# Tuning a nanobody against a bacterial YdcH protein

A histidine sits in a loop near the start of our target, a bacterial YdcH family protein, and three side chains of the starting nanobody gather around it. The rest of the site spreads across neighbouring loops and helices. Nothing here is measured: every structure and outcome is a computed prediction.

Target: MPVPHDLLADLHVTADAFQALIDKDQTLHGLHKEYNAKDKEVLAAEKNGTNDAAVTRLRRERLLIKDKIERIIHPPK

Starting nanobody: QVQLQESGGGLVQAGGSLRLSCAASGSISGIVQDGWYRQAPGKEREFVAAIVGGRLTAYADSVKGRFTISRDNAKNTVYLQMNSLKPEDTAVYYCAVLQRLGGLYLYWGQGTQVTVSS

Structure prediction before any mutation:
């Protein structure tokens, strides 16, 4: 299945709905671009056999961006 | 299992209005997104509107300003108010819900026909 990333599953949103949200919200659009850039860094580090500590740091940075997106879409009550 | 039943479709003149309803029943806890899609003859199903997390609404560009999605939580029913209808809005309209139960599950209604005459 050509799934773009785990992001949409973690955010509990369909791709169509998410695209419509980012089209109207510049902050969300920017965060999505940041997430995609960080995701590329993580994938490259994993492929290149980068040491475990560096990969863990990159994964944490990606998670922090995801958390920002999640707070916009599903803010805590 | 979530069961979805659409209603409110029909034949309407261009410029008219319809309100579609989608009643959800069964195991309905964990719904994280409600939405409407449509499929015109010979075309792929396309996104119309969604409510994410019960509050954040999103619309396809082709319906912005004309359609409004809303939800009645007490009735577990999602609505699509369609105003200023155009012949291009003619399609079968499907409601869909995304449910989180350990995994994500997408459920579809059987559809309701909307026909807009010129």
């Amino acid at each position: 299945m050509p799934v773009p990333h785990d992001l949409l599953a973690d955010l509990h949103v369909t791709a169509d709905a998410f695209q419509a949200l980012i089209d109207k919200d510049q902050t969300l659009h920017g965060l999505h671009k940041e997430y995609n850039a960080k995701d590329k860094e993580v994938l490259a580090a994993e492929k290149n056999g980068t040491n475990d500590a560096a990969v863990t740091r990159l994964r944490r940075e990606r998670l922090l961006i995801k958390d920002k997106i999640e707070r916009i879409i599903h803010p805590p009550k | 299992q979530v069961q979805l039943q659409e209603s409110g479709g029909g034949l309407v003149q261009a410029g008219g209005s319809l309100r579609l309803s989608c009643a959800a029943s069964g195991s309905i806890s964990g719904i994280v997104q409600d939405g409407w899609y449509r499929q015109a003859p010979g075309k792929e199903r396309e996104f119309v509107a969604a409510i994410v997390g019960g509050r954040l609404t999103a619309y396809a560009d082709s319906v912005k300003g004309r359609f409004t999605i809303s939800r009645d939580n007490a009735k577990n029913t999602v609505y699509l108010q369609m105003n200023s209808l155009k012949p291009e809005d003619t399609a079968v309209y499907y409601c869909a819900v995304l449910q989180r139960l350990g995994g994500l599950y997408l459920y579809w209604g059987q559809g309701t026909q909307v026909t807009v005459s010129s």

That histidine is target H12. Numbering runs sequentially along each chain, without an antibody scheme. Each round mutates the best nanobody so far, called the parent.

## Round 1: V52N

V52, in CDR2, packs against target V13 and L21. Does V52N damage the interface?

Result: Yes, predicted binding suffers badly. No reliable pose emerges, probably because a polar amide is a poor partner for two greasy side chains.

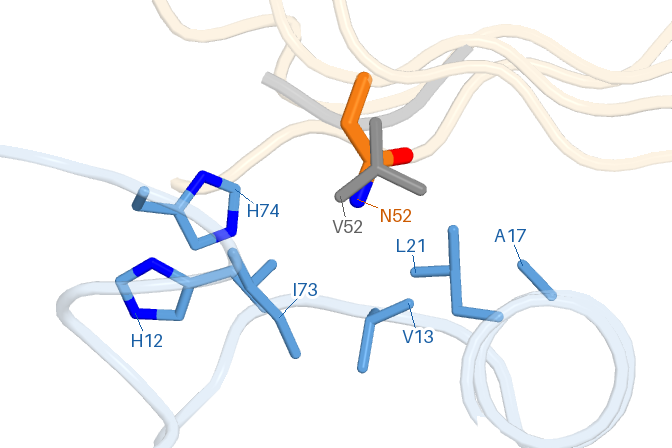
V52N overlaid on the parent's pose near target V13 and L21, with the old side chain gray, the new one orange and target residues blue. Each close-up shows one of several predicted models, with close polar atoms joined by dashes; the text follows the consensus of the predictions, so the two can differ.

## Round 2: Q33F and L56F

In CDR1, Q33 packs on target T14 and hydrogen-bonds to it, including its backbone. In CDR2, L56 rests on target L21 and I73. Is binding lower or higher with phenylalanine at both?

Result: Much lower, the prediction says, with no convincing pose. F33 cannot make those hydrogen bonds, and either ring might crowd the site, so the blame is unassigned.

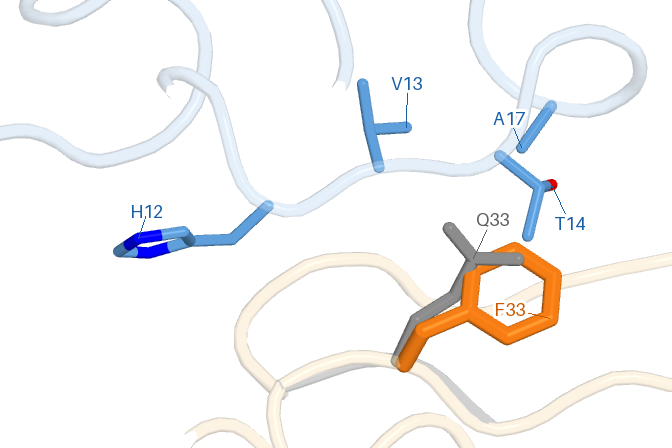
Q33F overlaid on the parent's pose near target V13, T14 and A17.

## Round 3: A50R

A50, in CDR2, only grazes target A17. What does A50R do to binding strength?

Result: Predicted strength falls sharply, and the docking becomes uncertain. A long, charged arginine probably finds no room against this helix.

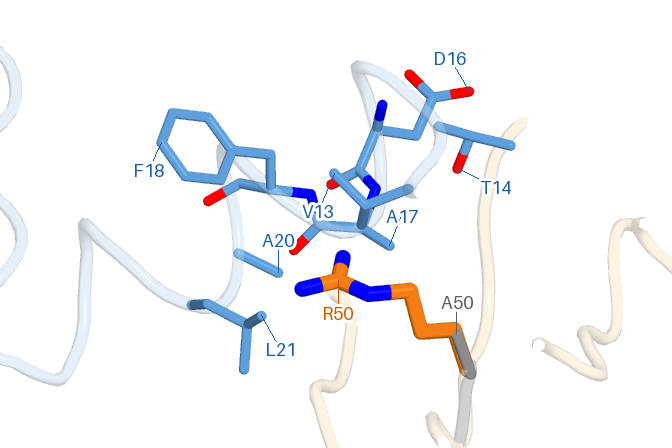
A50R overlaid on the parent's pose near target D16, A17 and A20.

## Round 4: L56K

L56 spans the hydrophobic pair of target L21 and I73. After L56K, how well does the nanobody bind?

Result: Probably far less well. No dependable pose is found. Lysine would bring a charge to a surface that seems to want hydrocarbon.

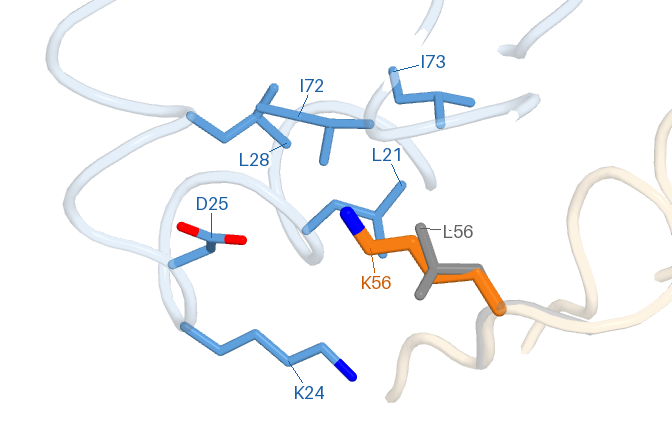
L56K overlaid on the parent's pose near target L21, K24 and I73.

## Round 5: A50G

The methyl group of A50 lies just within reach of target A17. How does A50G alter recognition?

Result: Predicted recognition worsens, and the pose is unresolved. So light a contact hardly explains this, though glycine may loosen the backbone. With arginine also losing, alanine looks well sized.

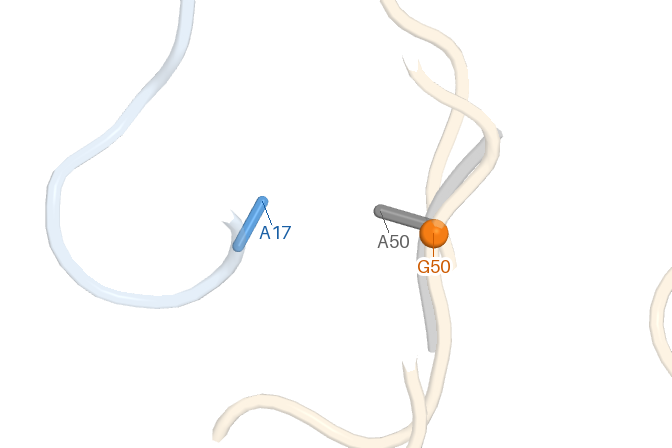
A50G beside target A17.

## Round 6: Q33I and R55F

Q33 hydrogen-bonds to target T14. R55, in CDR2, hydrogen-bonds to the backbone of target I72 and leans on P75. Would the Q33I, R55F variant be preferred over the parent?

Result: No, the parent is predicted to bind far better. The variant has no trustworthy pose. Neither new side chain can form hydrogen bonds, and either loss could be responsible.

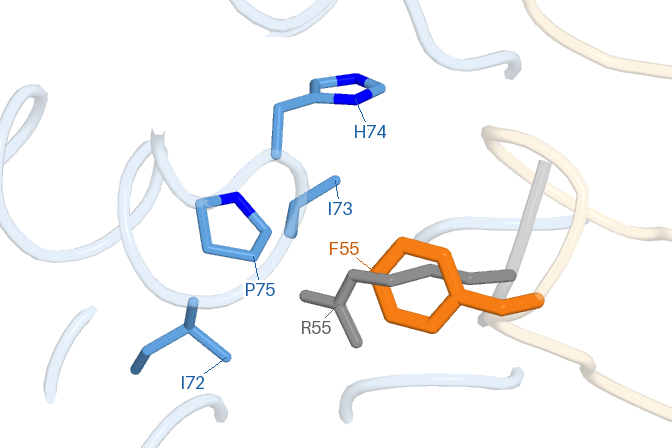
R55F overlaid on the parent's pose near target I72 and P75.

## Round 7: T57D and L98E

The backbone of T57, in CDR2, hydrogen-bonds to target K24, while L98, in CDR3, packs on target V13. Do T57D and L98E damage the interface?

Result: Yes, binding likely suffers greatly, and no clear pose remains. A carboxylate against valine is a plausible culprit, but the pair cannot be separated.

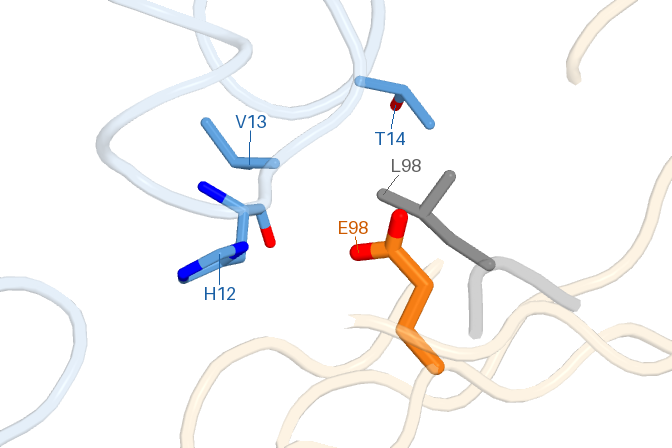
L98E near target H12, V13 and T14.

## Round 8: A58Y

A58, in CDR2, packs against target A20 and L21. Is binding lower or higher after A58Y?

Result: Predicted binding is much lower, without a credible pose. The target helix probably passes too close to admit a tyrosine ring.

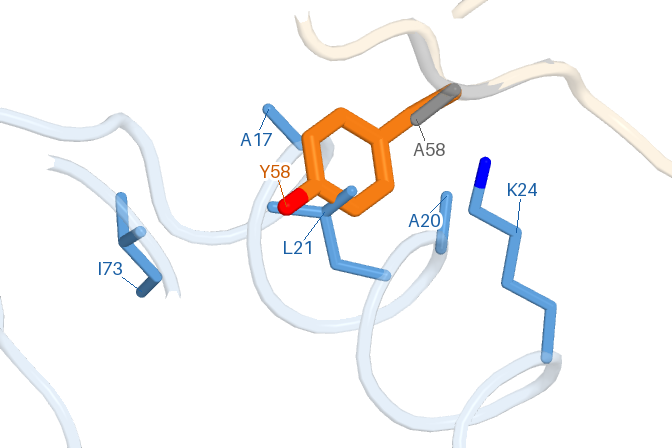
A58Y overlaid on the parent's pose near target A20 and L21.

## Round 9: L56W

L56 sits against target L21 and I73. What impact does L56W have on binding strength?

Result: Computed strength decreases, and the placement is uncertain. Tryptophan is hydrophobic, but its broad ring may be the wrong shape for this patch.

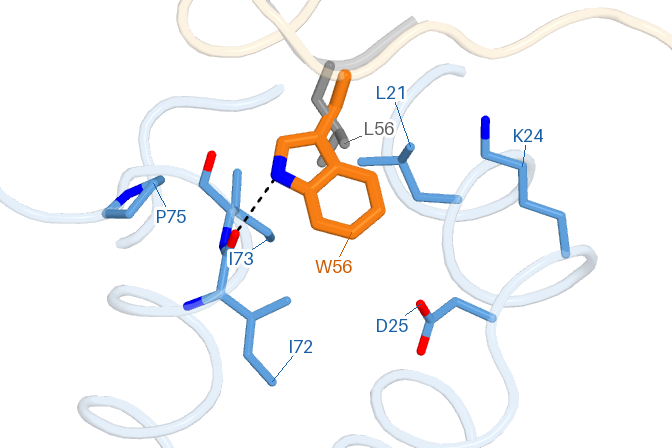
L56W near target L21, I72 and I73.

## Round 10: V32I

V32, in CDR1, packs on target H12. After V32I, how well does the nanobody bind?

Result: Probably less well. I32 still touches H12, but nanobody L104 loses its contact with target A9. The extra carbon may nudge the arrangement around the histidine.

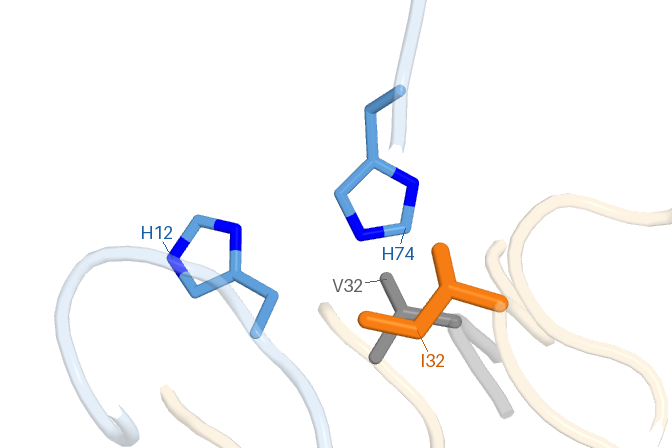
V32I beside target H12 and H74.

## Round 11: Q33T

Q33 reaches target T14 with both packing and hydrogen bonds. How does Q33T alter recognition?

Result: Recognition worsens greatly in the prediction, and no firm pose appears. Threonine is polar but probably too short to reproduce those bonds.

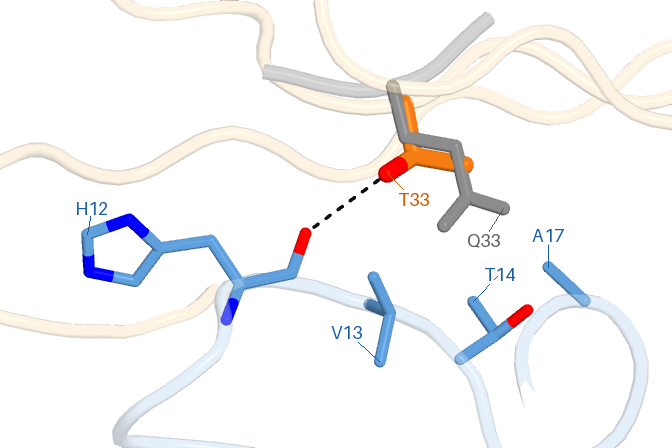
Q33T near target V13, T14 and A17.

## Round 12: L98S

L98 makes a hydrophobic contact with target V13. Would the L98S variant be preferred?

Result: No, the parent is expected to bind better. The variant's pose is unsettled. Serine likely leaves V13 poorly covered, and like the earlier glutamate it puts a polar group against hydrocarbon.

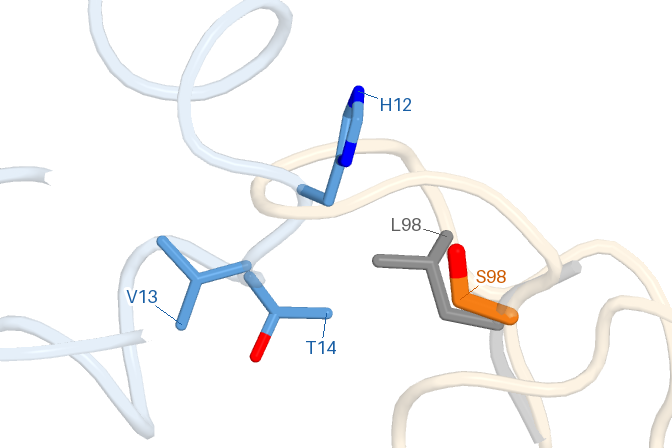
L98S overlaid on the parent's pose near target H12, V13 and T14.

## Round 13: L104S

L104, in CDR3, packs on target A9 and H12. Does L104S damage the interface?

Result: No, it likely benefits binding. S104 trades that packing for a hydrogen bond to H12, suggesting that this side of the histidine suits a small polar partner. This variant becomes the parent.

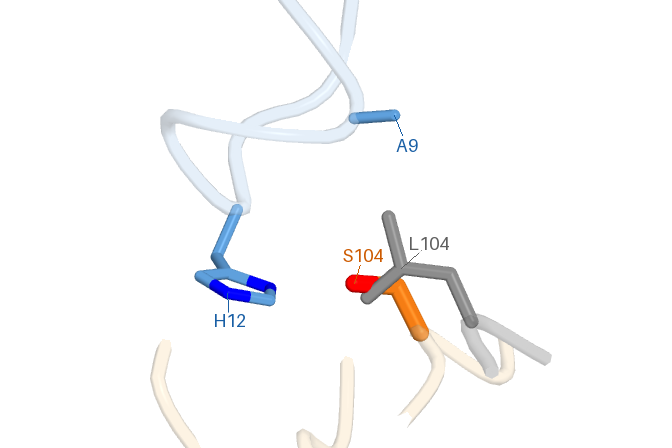
L104S beside target A9 and H12.

## Round 14: T57W and L106H

T57 bonds to target K24 through its backbone, and L106, in CDR3, merely brushes target T14. Is binding lower or higher after T57W and L106H?

Result: Lower, as modelled. Both positions keep their contacts, while nanobody V32 gains target H74 and R100 forms a salt bridge with target E70. However, framework Y37 loses its hydrogen bond to target D16, and nanobody F47 and A58 come off target A20. The loosened grip on that helix seems to outweigh the gains, whichever mutation causes it.

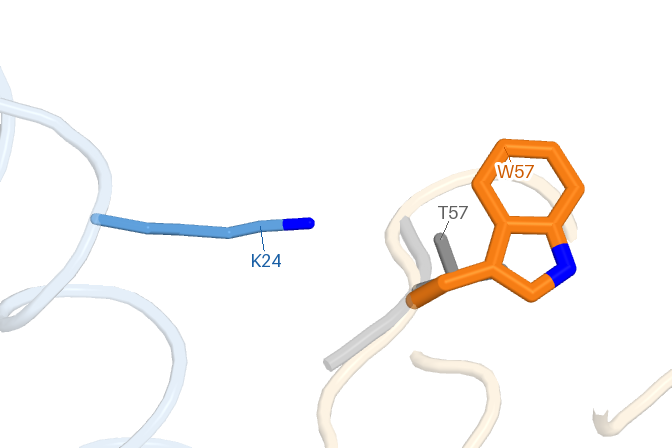
T57W beside target K24.

## Round 15: L56I

L56 still contacts target L21 and I73. What does L56I do to binding strength?

Result: Predicted strength is essentially unaffected. I56 packs on target P75 instead. Nanobody Y37, R55 and R100 gain contacts with target D16, P75 and A9, respectively. Meanwhile nanobody V52 loses target L21, and L98 and S104 lose target H12. The changes appear to cancel, and the parent stays.

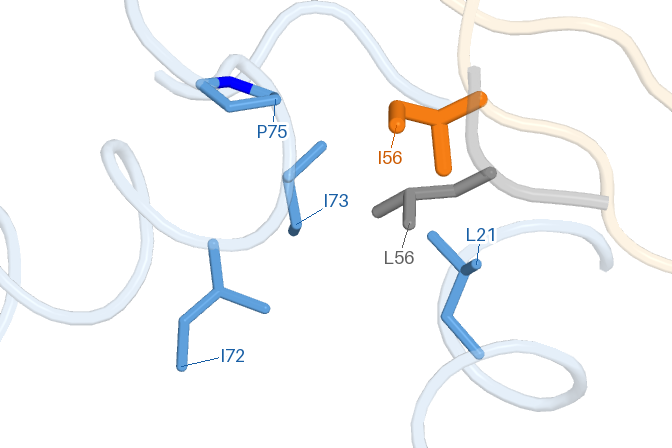
L56I near target L21, I73 and P75.

## Round 16: A58G

A58 presses its methyl group against target A20 and L21. After A58G, how well does the nanobody bind?

Result: Probably better than before. G58 hardly contacts either residue, but nanobody Y37 now packs on target D16, A50 packs on target A17, and T57 adds a hydrogen bond to target K24. Removing the methyl may let the helix settle closer, consistent with the poor showing of tyrosine. A58G is carried forward.

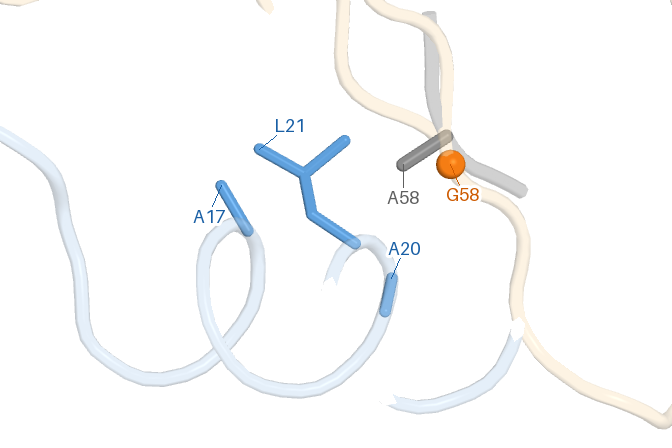
A58G beside target A17, A20 and L21.

## Round 17: Q33E and Y105K

Q33 hydrogen-bonds to target T14 and now packs on both T14 and A17. Y105, in CDR3, has no lasting target contact. How do Q33E and Y105K alter recognition?

Result: Predicted recognition improves. E33 keeps all of glutamine's contacts, plausibly because it has the same reach and accepts hydrogen bonds. K105 makes no steady contact, and nanobody F47 loses target A17. The contacts do not explain the gain, and neither mutation can be credited alone. Both join the parent.

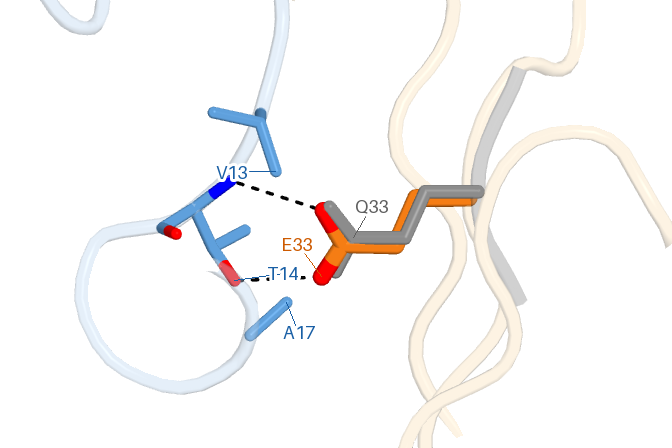
Q33E near target V13, T14 and A17.

## Round 18: G58N

G58 only skims target A20. Would the G58N variant be preferred?

Result: No, the parent is predicted to bind far better. No reliable pose is found. Glycine beats alanine here, while asparagine and tyrosine lose heavily, which points to a lack of space.

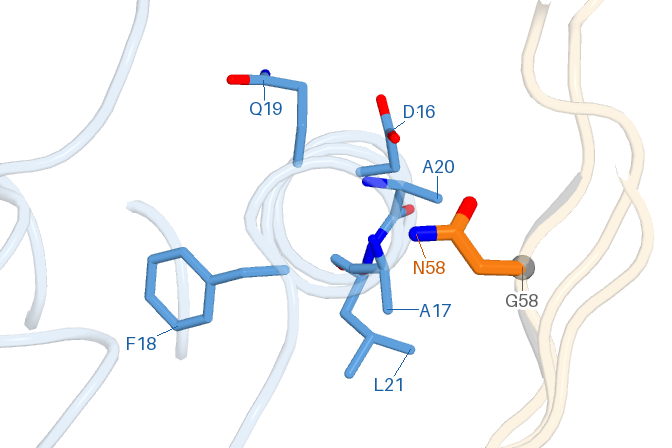
G58N overlaid on the parent's pose near target A17, A20 and L21.

## Round 19: L56M

L56 packs on target L21 and I73. Does L56M damage the interface?

Result: Yes, binding likely suffers. M56 keeps both contacts and adds target I72, so lost contacts are not the explanation. Flexible methionine may cost more to hold in place than branched leucine or isoleucine.

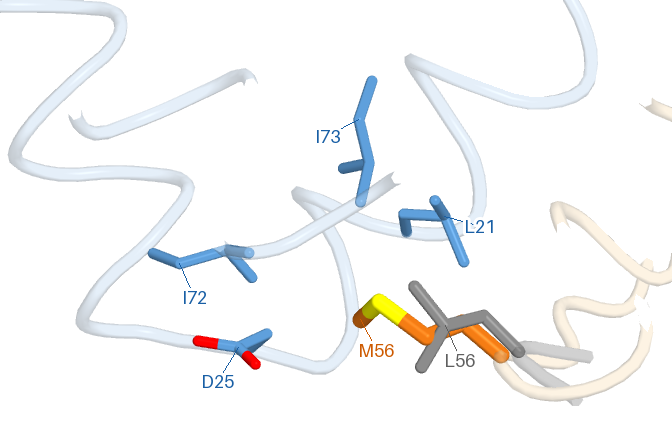
L56M near target L21, I72 and I73.

## What this target wants

The best design is the round 17 variant, carrying Q33E, A58G, L104S and Y105K. It is predicted to bind far better than the starting nanobody, although its modelled interface is only moderately confident.

Final nanobody: QVQLQESGGGLVQAGGSLRLSCAASGSISGIVEDGWYRQAPGKEREFVAAIVGGRLTGYADSVKGRFTISRDNAKNTVYLQMNSLKPEDTAVYYCAVLQRLGGSKLYWGQGTQVTVSS

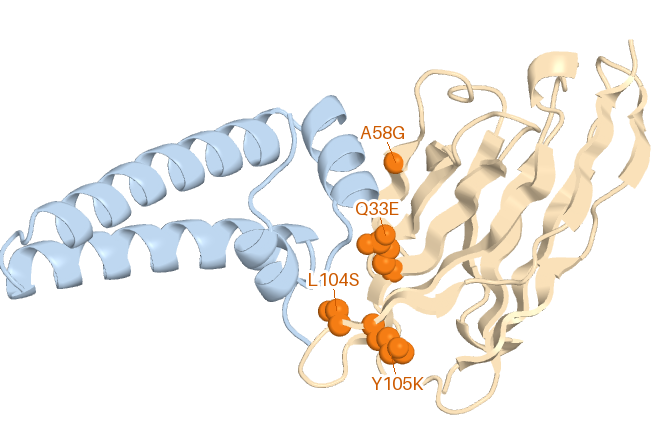
The final complex, with the target pale blue, the nanobody pale orange and side chains that differ from the start as orange spheres.

Around target H12, the predictions favor mixed chemistry: packing from nanobody V32 and L98, and hydrogen bonds from R100 and a small polar S104. Target T14 suits a polar side chain with the reach of glutamine or glutamate at nanobody position 33.

For target V13, L21 and I73, they favor aliphatic partners: valine at nanobody position 52, leucine at 98, and leucine or isoleucine at 56. Along the target helix from D16 to K24, they favor a close approach, with alanine at 50 and glycine at 58. Nanobody Y37, F47 and T57 hold that helix in the final model, and R55 bonds to the backbone of target I72.

The changes predicted to hurt include polar or charged groups on the hydrophobic patch, tryptophan or methionine at 56, bulk at 50 or 58, glycine at 50, a larger residue at 32 and a shorter one at 33.